# Nanobody substitutions against a Bradyrhizobium HEAT repeat protein

The target was a HEAT repeat domain-containing protein from Bradyrhizobium.

Target sequence: MGKLNDADERVRCSALHTLACDRCKEGACKPEEGEVLPKAIRLLARDPDAHVRAMAIEVVGQFVHTNALAAAAVSAAQQDDENSTVRKKAGWYVPGGPIYRRTKPRLGTIGAEQSR

Starting nanobody, numbered sequentially along the chain: QVQLQESGGGLVQAGGSLTLSCAVSGLDFEFFSFGWFRQAPGKEREFVAAIEAFGDTTYYTDSVKGRFTISRDNAKNTVFLQMNSLKPEDTAVYYCAAKVAGRSRRRMRESSVQYWGQGTQVTVSS

Structure prediction before any mutation:
Amino acid sequence: MGKLNDADERVRCSALHTLACDRCKEGACKPEEGEVLPKAIRLLARDPDAHVRAMAIEVVGQFVHTNALAAAAVSAAQQDDENSTVRKKAGWYVPGGPIYRRTKPRLGTIGAEQSR
Amino acid sequence: QVQLQESGGGLVQAGGSLTLSCAVSGLDFEFFSFGWFRQAPGKEREFVAAIEAFGDTTYYTDSVKGRFTISRDNAKNTVFLQMNSLKPEDTAVYYCAAKVAGRSRRRMRESSVQYWGQGTQVTVSS
Repeated sequence: MGKLNDADERVRCSALHTLACDRCKEGACKPEEGEVLPKAIRLLARDPDAHVRAMAIEVVGQFVHTNALAAAAVSAAQQDDENSTVRKKAGWYVPGGPIYRRTKPRLGTIGAEQSR
Repeated sequence: QVQLQESGGGLVQAGGSLTLSCAVSGLDFEFFSFGWFRQAPGKEREFVAAIEAFGDTTYYTDSVKGRFTISRDNAKNTVFLQMNSLKPEDTAVYYCAAKVAGRSRRRMRESSVQYWGQGTQVTVSS
């Protein structure tokens, strides 16, 4: 998490990649929504490096089915980011996008407690 | 549930002033840019003003520059439009608009708005 504020864009990008990585599905590596999502959204909205913003999309995209701010953030990037590669990547995670569809949860998961 | 509720509209004489407010709930206010659009009878909805999240950068359509001021109060979750030196041409329904902040160098586009208010009527008489 502290590496997300590093002056070097390569360090910031690597930290985002680690937070987005499916390889860390064990609880020790899984990012907590309350800690990671606000920081990733801020980076997506403000980071001057397009590669960092593109990696922020991968972190934010983990929450597009369950968090309205996350869904709104990738939609905003898809429509308005100054960088065409960032806009294209964001498009994968908006409704209708290939990653959005591929990761869609089972019926009744969104808004429902998974304690069932 | 996201709500944008405008208030402060009404009838005013040319040369007069009004302050519009937009009370925002159901979203993380600090992450959003806000704007005002207006729609006169028989015309398309047009951009009026915007204020970005994360700082105080503002944008205005040319016809309102120097007369209108957009502002935001993050503690009250409220967006304002101070309208001075009103003209009959300012007569319209005014809409509050919201979108999540992004890396853009353009004013807020109508197609990028994610949440709209219901609108408040402003009528400027001669």

All structures and binding effects described here were predicted by computation, and none was measured.

## CDR3 and the CDR1 aromatic patch

The first design changed the nanobody's glycine 102 to alanine and serine 111 to glutamate, both in CDR3. The original residues only grazed the target, at Ala45 and Gln79 respectively. Predicted affinity was far higher, and this design became the template for further substitutions. Ala102 packed against the target's Ala76 and Asp80, Glu111 stayed peripheral, and binder Arg106 gained a salt bridge to Asp80. The added methyl group may have filled a gap or steadied the loop, though neither substitution was tested alone.

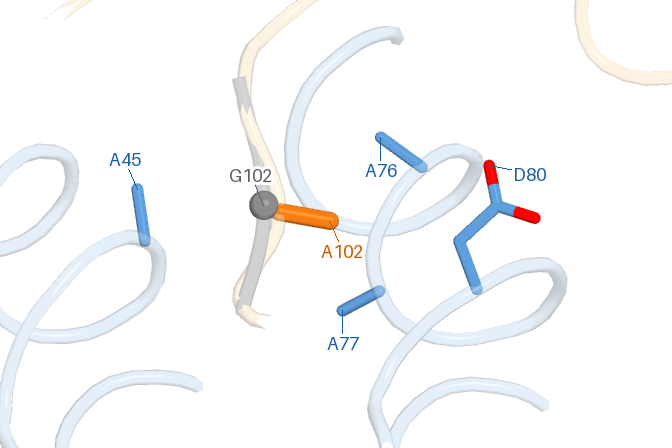
Glycine 102 to alanine near Ala45, Ala76 and Asp80, with the old residue gray, the new one orange and target residues blue. Here and below, any dashes link polar atoms that lie close in one sampled model; the discussion ignores those that don't recur across predictions.

Next came phenylalanine 31 to asparagine in CDR1 and phenylalanine 54 to leucine in CDR2. The first ring had rested on the target's Pro38, Ile41 and Leu69, the second on Arg42, Ala45 and Arg46. The design ranked worse. Asn31 reached only Ile41 and Arg42, Leu54 kept only Arg46, and binder Asp28 left Leu69. The smaller side chains probably covered too little nonpolar surface.

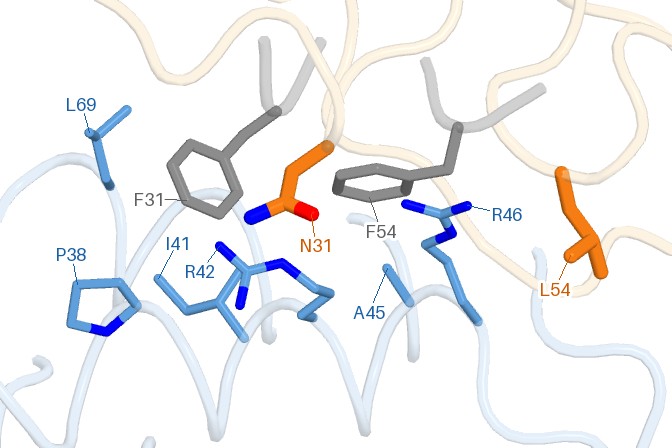
Phenylalanine 31 to asparagine and phenylalanine 54 to leucine, with target Pro38, Ile41, Arg42, Arg46 and Leu69.

In CDR3, serine 104 to phenylalanine was paired with serine 112 to aspartate. Ser104 had packed on the target's Asp80, while Ser112 hydrogen-bonded to Gln79 and Asp80. This pair was predicted to bind more weakly. Phe104 found no additional partner, and Asp112 traded the hydrogen bonds for a negative charge beside Asp80, a likely source of repulsion.

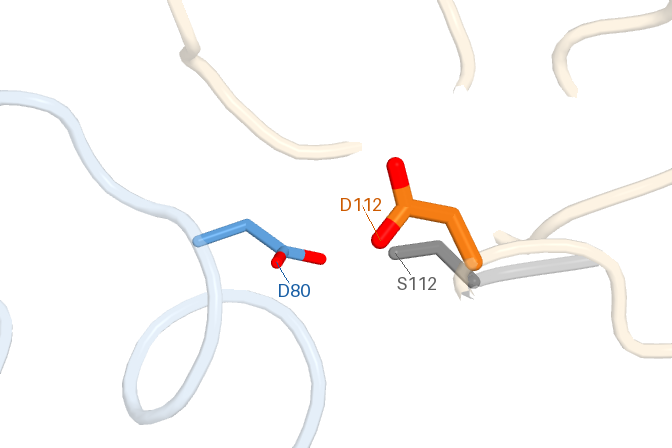
Serine 112 to aspartate beside target Asp80, with the old binder overlaid on the new pose.

The same Phe31 and Ser112 contacts were at stake with phenylalanine 31 to leucine and serine 112 to threonine. Predicted affinity was essentially unchanged, so the template was kept. Leu31 packed on the target's Ile41 and Arg42, and Thr112 lay against Gln79 without hydrogen bonding. Apparently neither the ring nor those bonds were indispensable when the replacements were chemically similar.

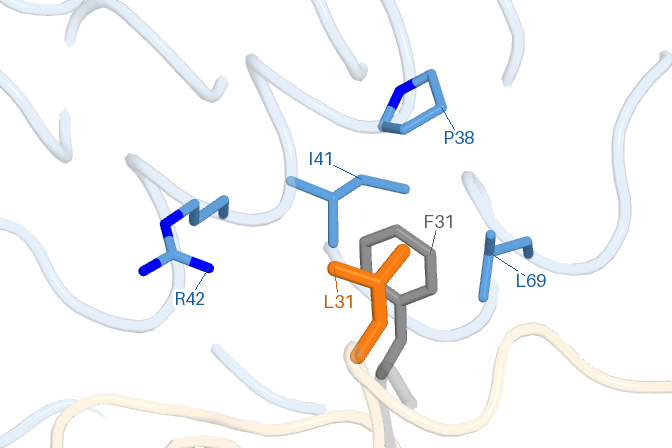
Phenylalanine 31 to leucine among target Pro38, Ile41, Arg42 and Leu69.

Another design combined valine 100 to glutamate with arginine 103 to valine. Val100 had sat on the target's Ala72 and Ala73. Arg103 had made backbone hydrogen bonds with Ala45 and Glu82 and a salt bridge with Glu82, while lying against the like-charged Arg53. The result was far inferior by the score, with no reliable binding pose. Pressing a carboxylate onto alanines and shortening a well-connected side chain could each have been costly.

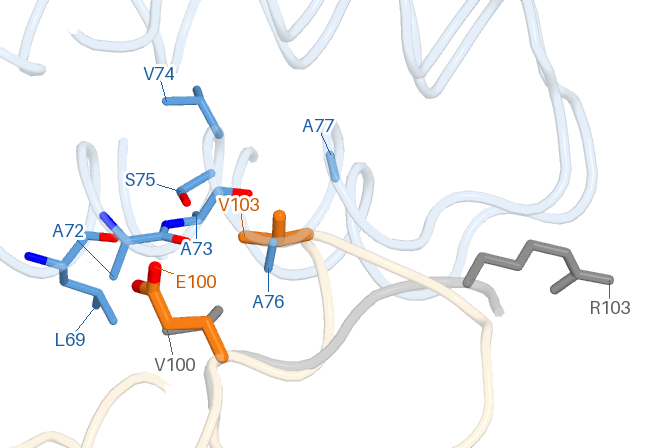
Valine 100 to glutamate and arginine 103 to valine, overlaid on the template's pose, with target Leu69, Ala72, Ala73 and Ala76.

Phenylalanine 31 to tyrosine and alanine 101 to serine each added a hydroxyl, one to the ring on the target's Pro38, Ile41 and Leu69, the other to a residue skimming Ala45 and Ala76. The design ranked about level and was not adopted. Both new residues kept their predecessors' contacts, suggesting that the hydroxyls had room but nothing useful to bond with.

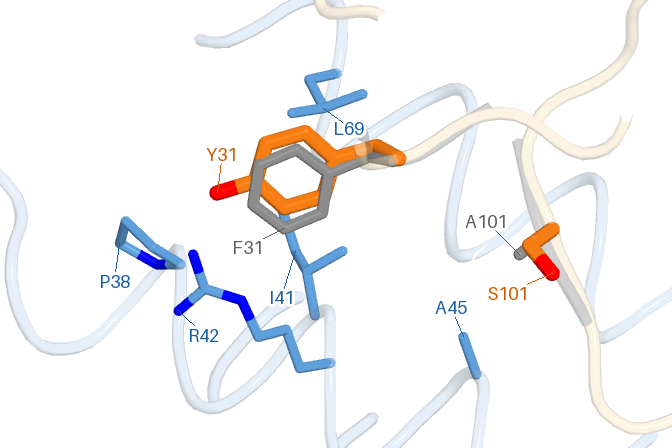
Phenylalanine 31 to tyrosine and alanine 101 to serine, with target Pro38, Ile41, Ala45 and Leu69.

## CDR2 and CDR3 around the target's Arg46 and Arg53

Glycine 55 to aspartate altered a CDR2 position with no stable contact, while arginine 103 to tyrosine replaced the residue lying between the target's Arg53 and Glu82. Together they were expected to enhance affinity, and both entered the template. Asp55 formed a salt bridge with the target's Arg46. Tyr103 kept the backbone bonds to Ala45 and Glu82 and packed across Ala45 to Pro48, Arg53 and Glu82. A neutral ring plausibly suited this site of mixed charge, although Asp55 may have shared the credit.

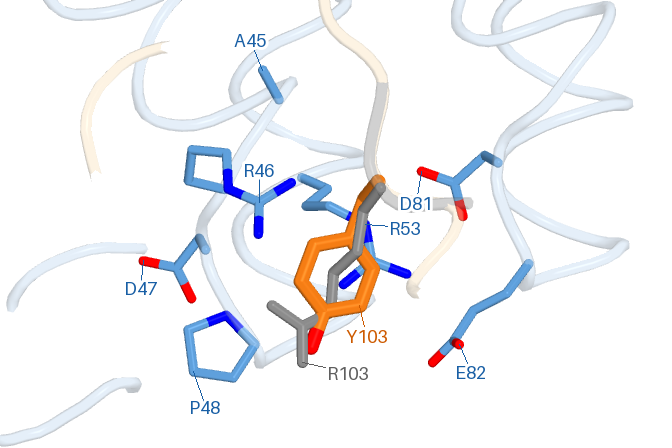
Arginine 103 to tyrosine among target Ala45, Arg46, Asp47, Pro48, Arg53 and Glu82.

Tyrosine 103 to phenylalanine then removed the hydroxyl from that ring, and serine 104 to arginine lengthened the residue on the target's Asp80. Predicted affinity hardly moved, and the template stood. Phe103 reproduced the tyrosine's contacts, implying that the ring mattered more than its hydroxyl. Arg104 packed on Asp80 without forming a salt bridge.

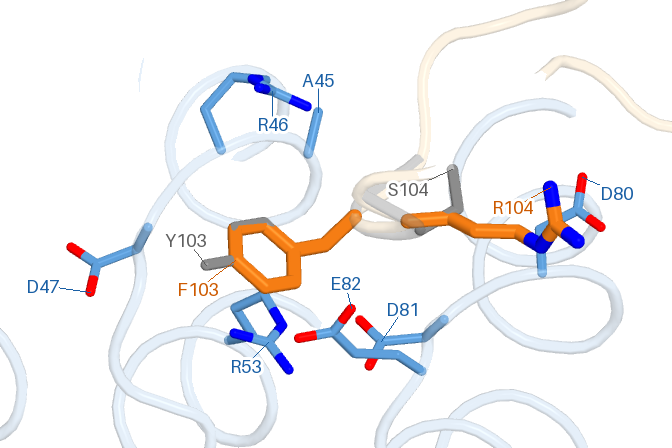
Tyrosine 103 to phenylalanine and serine 104 to arginine, with target Arg46, Arg53, Asp80 and Glu82.

Alanine 53 to tyrosine was tried with arginine 109 to tyrosine. Ala53 had just brushed the target's Arg46, whereas Arg109 formed a salt bridge with Asp80 and bonded to the Gln79 backbone. This design ranked far worse and could not be placed with confidence. Crowding at position 53, loss of the charge pair, or both may have been responsible.

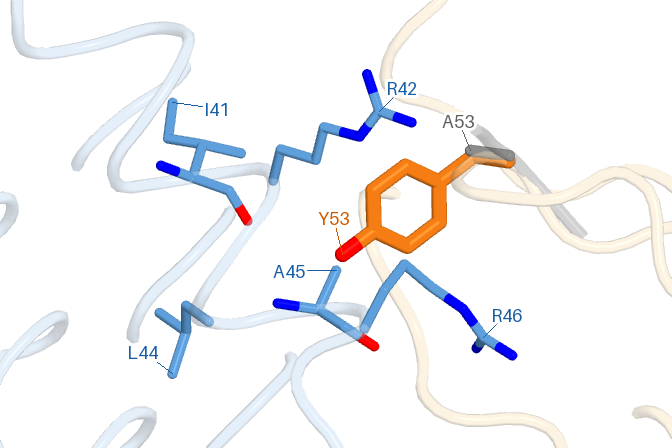
Alanine 53 to tyrosine, overlaid on the template's pose near target Arg42, Ala45 and Arg46.

With aspartate 55 to glutamate and tyrosine 103 to aspartate, the substitutions fell on the salt bridge to the target's Arg46 and the ring spanning Ala45 to Pro48. Much weaker binding was predicted. Glu55 preserved its bridge, which pointed to position 103. Asp103 retained the backbone bonds and even paired with the target's Arg53, but it gave up most of the packing and sat near the acidic Asp81 and Glu82. The new salt bridge seemingly could not repay those costs.

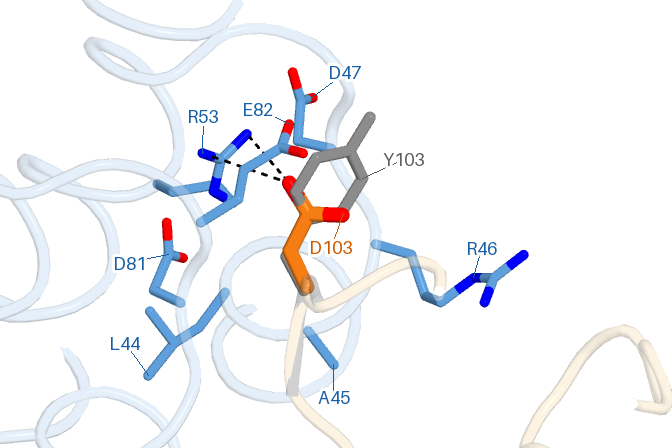
Tyrosine 103 to aspartate among target Ala45, Arg46, Arg53, Asp81 and Glu82.

Valine 100 to alanine and arginine 106 to glycine shortened two CDR3 residues. The valine had covered the target's Ala72, Ala73 and Ala76, and the arginine had bonded to the Asp80 backbone. Predicted affinity was higher, making this the new template. Ala100 touched only Ala72, Gly106 had no lasting contact, and binder Asp55 lost its salt bridge. However, the backbones of binder Ala53 and Ala102 now hydrogen-bonded to the target's Arg46, and binder Phe32 returned to Leu69. Less bulk or a more flexible loop may have let the nanobody settle more snugly.

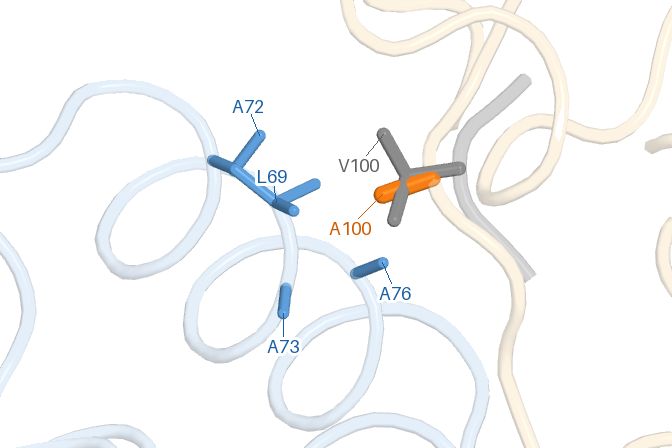
Valine 100 to alanine facing target Leu69, Ala72, Ala73 and Ala76.

Alanine 102 to glycine and tyrosine 103 to arginine restored two starting residues, removing the methyl on the target's Ala76 and the ring against Pro48 and Arg53. The reversion was inferior by the score. Gly102 still bonded to Arg46 but no longer packed on Ala76. Arg103 regained its salt bridge to Glu82, yet faced Arg53 again and lacked the backbone bonds to Ala45 and Glu82. This supported the value of Ala102 and Tyr103 as a pair, without separating them.

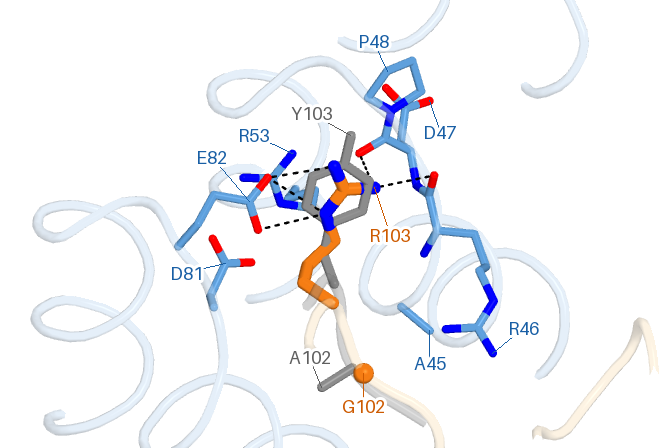
Alanine 102 to glycine and tyrosine 103 to arginine, with target Ala45, Arg46, Pro48, Arg53 and Glu82.

## The loops along the target's helices

Serine 33 to glutamine changed a CDR1 residue at the fringe of the target's Arg46, and glutamine 114 to serine shortened one that packed on Ala72 and bonded to its backbone. The substitutions were expected to reduce affinity. Neither new residue held a contact, and the backbone bonds from binder Ala53 and Ala102 to Arg46 disappeared, although Asp55 recovered its bridge. Since earlier designs had shed Gln114's contacts without an overall penalty, the disturbance around Arg46 may have mattered more.

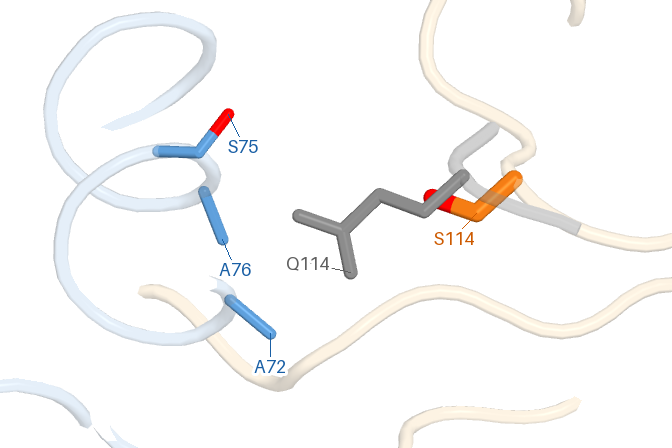
Glutamine 114 to serine near target Ala72, Ser75 and Ala76.

Alanine 53 to asparagine and alanine 102 to asparagine enlarged the residues whose backbones held the target's Arg46, the latter also resting on Ala76. Predicted affinity was far lower, and no dependable pose emerged. Backbone bonds require a close approach, which larger polar side chains could have obstructed.

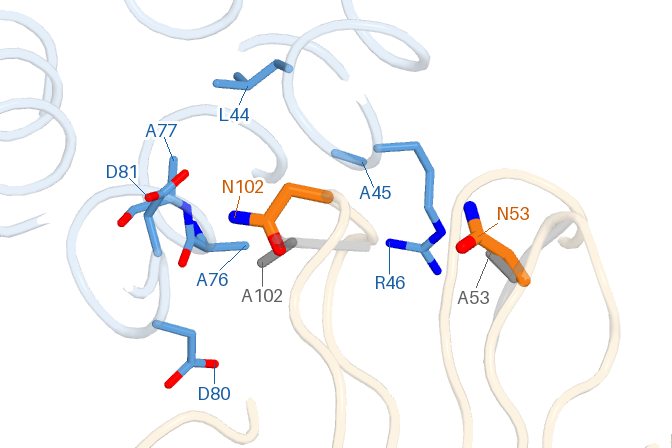
Alanine 53 and alanine 102 each changed to asparagine, overlaid on the template's pose near target Ala45, Arg46, Ala76 and Asp80.

Phenylalanine 54 to proline came with arginine 105 to asparagine. The ring had lain on the target's Arg42 and Arg46, and the arginine had paired with Glu82. The design ranked much worse. Pro54 touched only Arg46, Asn105 had no steady partner, and binder Glu52 and Ala102 lost their bonds to Arg46. Proline may have distorted CDR2, adding to the loss of the Glu82 salt bridge.

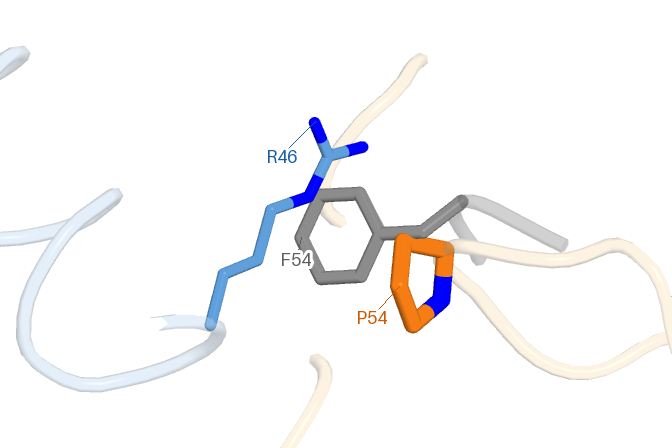
Phenylalanine 54 to proline beside target Arg46, with the old binder overlaid on the new pose.

Serine 112 to histidine and glutamine 114 to glutamate replaced hydrogen-bonding partners of the target's Asp80 and Ala72 backbone, respectively. This variant was predicted to bind far more weakly, and its placement was uncertain. Histidine may have been too large, and glutamate cannot donate a hydrogen bond to a backbone carbonyl as glutamine can.

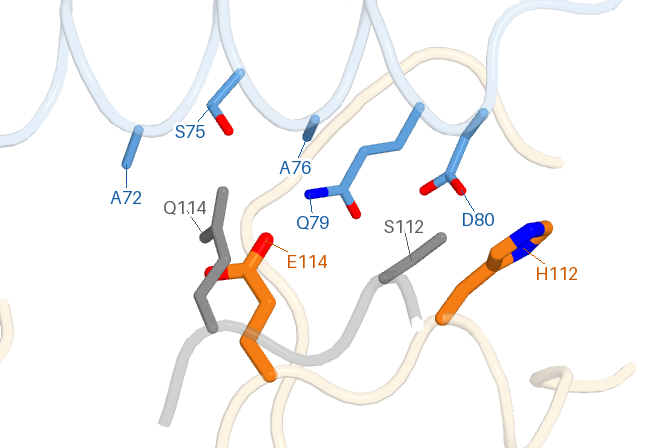
Serine 112 to histidine and glutamine 114 to glutamate, with target Ala72, Gln79 and Asp80.

Glutamate 30 to aspartate shortened a CDR1 residue that formed a salt bridge with the target's Arg42, while alanine 100 to glutamate charged the position on Ala72. The pair was far inferior by the score and yielded no trustworthy pose. Both designs carrying Glu100 had fared this way, suggesting that the alanine-rich helix disfavored a buried charge, though each also carried another substitution.

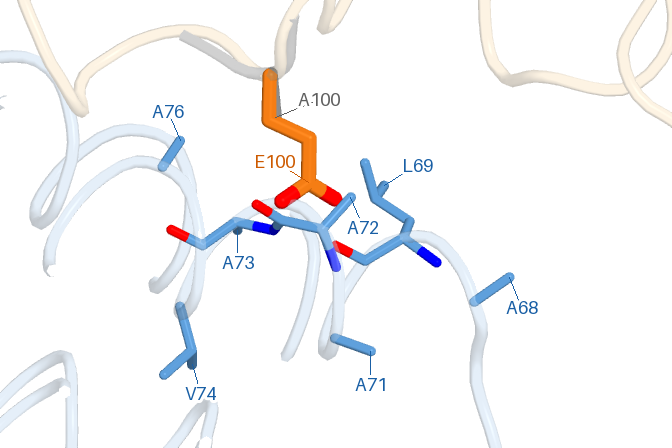
Alanine 100 to glutamate, overlaid on the template's pose beside target Leu69, Ala72, Ala73 and Ala76.

Glutamate 52 to tyrosine was combined with alanine 101 to tyrosine. Glu52 had formed a salt bridge with the target's Arg46, and Ala101 lightly touched Ala45, Arg46 and Ala76. Predicted affinity was much lower, with the binding geometry unresolved. The charge pair was necessarily gone, and a space that accepted alanine or serine may have been too narrow for a ring.

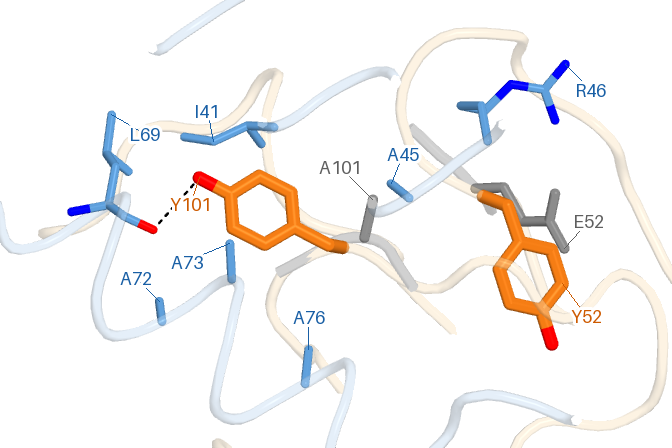
Glutamate 52 and alanine 101 each changed to tyrosine, with target Ile41, Ala45, Arg46 and Ala76.

## The whole interface

The best design overall was the template carrying Asp55, Ala100, Ala102, Tyr103, Gly106 and Glu111. It ranked far better than the starting nanobody, and its interface was predicted with confidence.

Final sequence: QVQLQESGGGLVQAGGSLTLSCAVSGLDFEFFSFGWFRQAPGKEREFVAAIEAFDDTTYYTDSVKGRFTISRDNAKNTVFLQMNSLKPEDTAVYYCAAKAAAYSRGRMREESVQYWGQGTQVTVSS

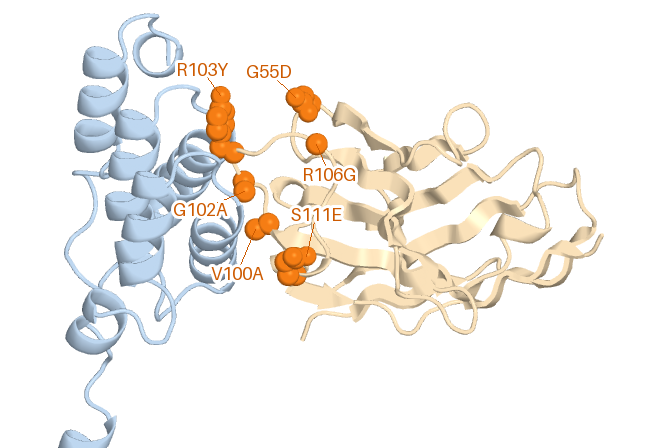
The final complex, with the target pale blue, the binder pale orange and side chains differing from the start as orange spheres.

The predictions favored a CDR3 with small, uncharged residues at positions 100 to 102, facing the target's Ala45, Ala72 and Ala76. These were followed by tyrosine or phenylalanine at 103, spread over Ala45 to Pro48 and Arg53, with backbone bonds to Ala45 and Glu82. They also favored a small residue at binder position 53, an aromatic at 54 on the target's arginines, and an aromatic or leucine at 31 near Ile41.

Around this core, the preferred model matched charges: binder Glu30 and Glu52 met the target's Arg42 and Arg46, Lys99 and Arg109 met Asp80, and Arg105 met Glu82. Small neutral Ser112 and the amide of Gln114 completed the edge. Since substitutions came in pairs, individual roles remained inferences, but the predictions argued against acids at binder positions 100, 103, 112 and 114, proline at 54, and bulk at 53, 101 or 102.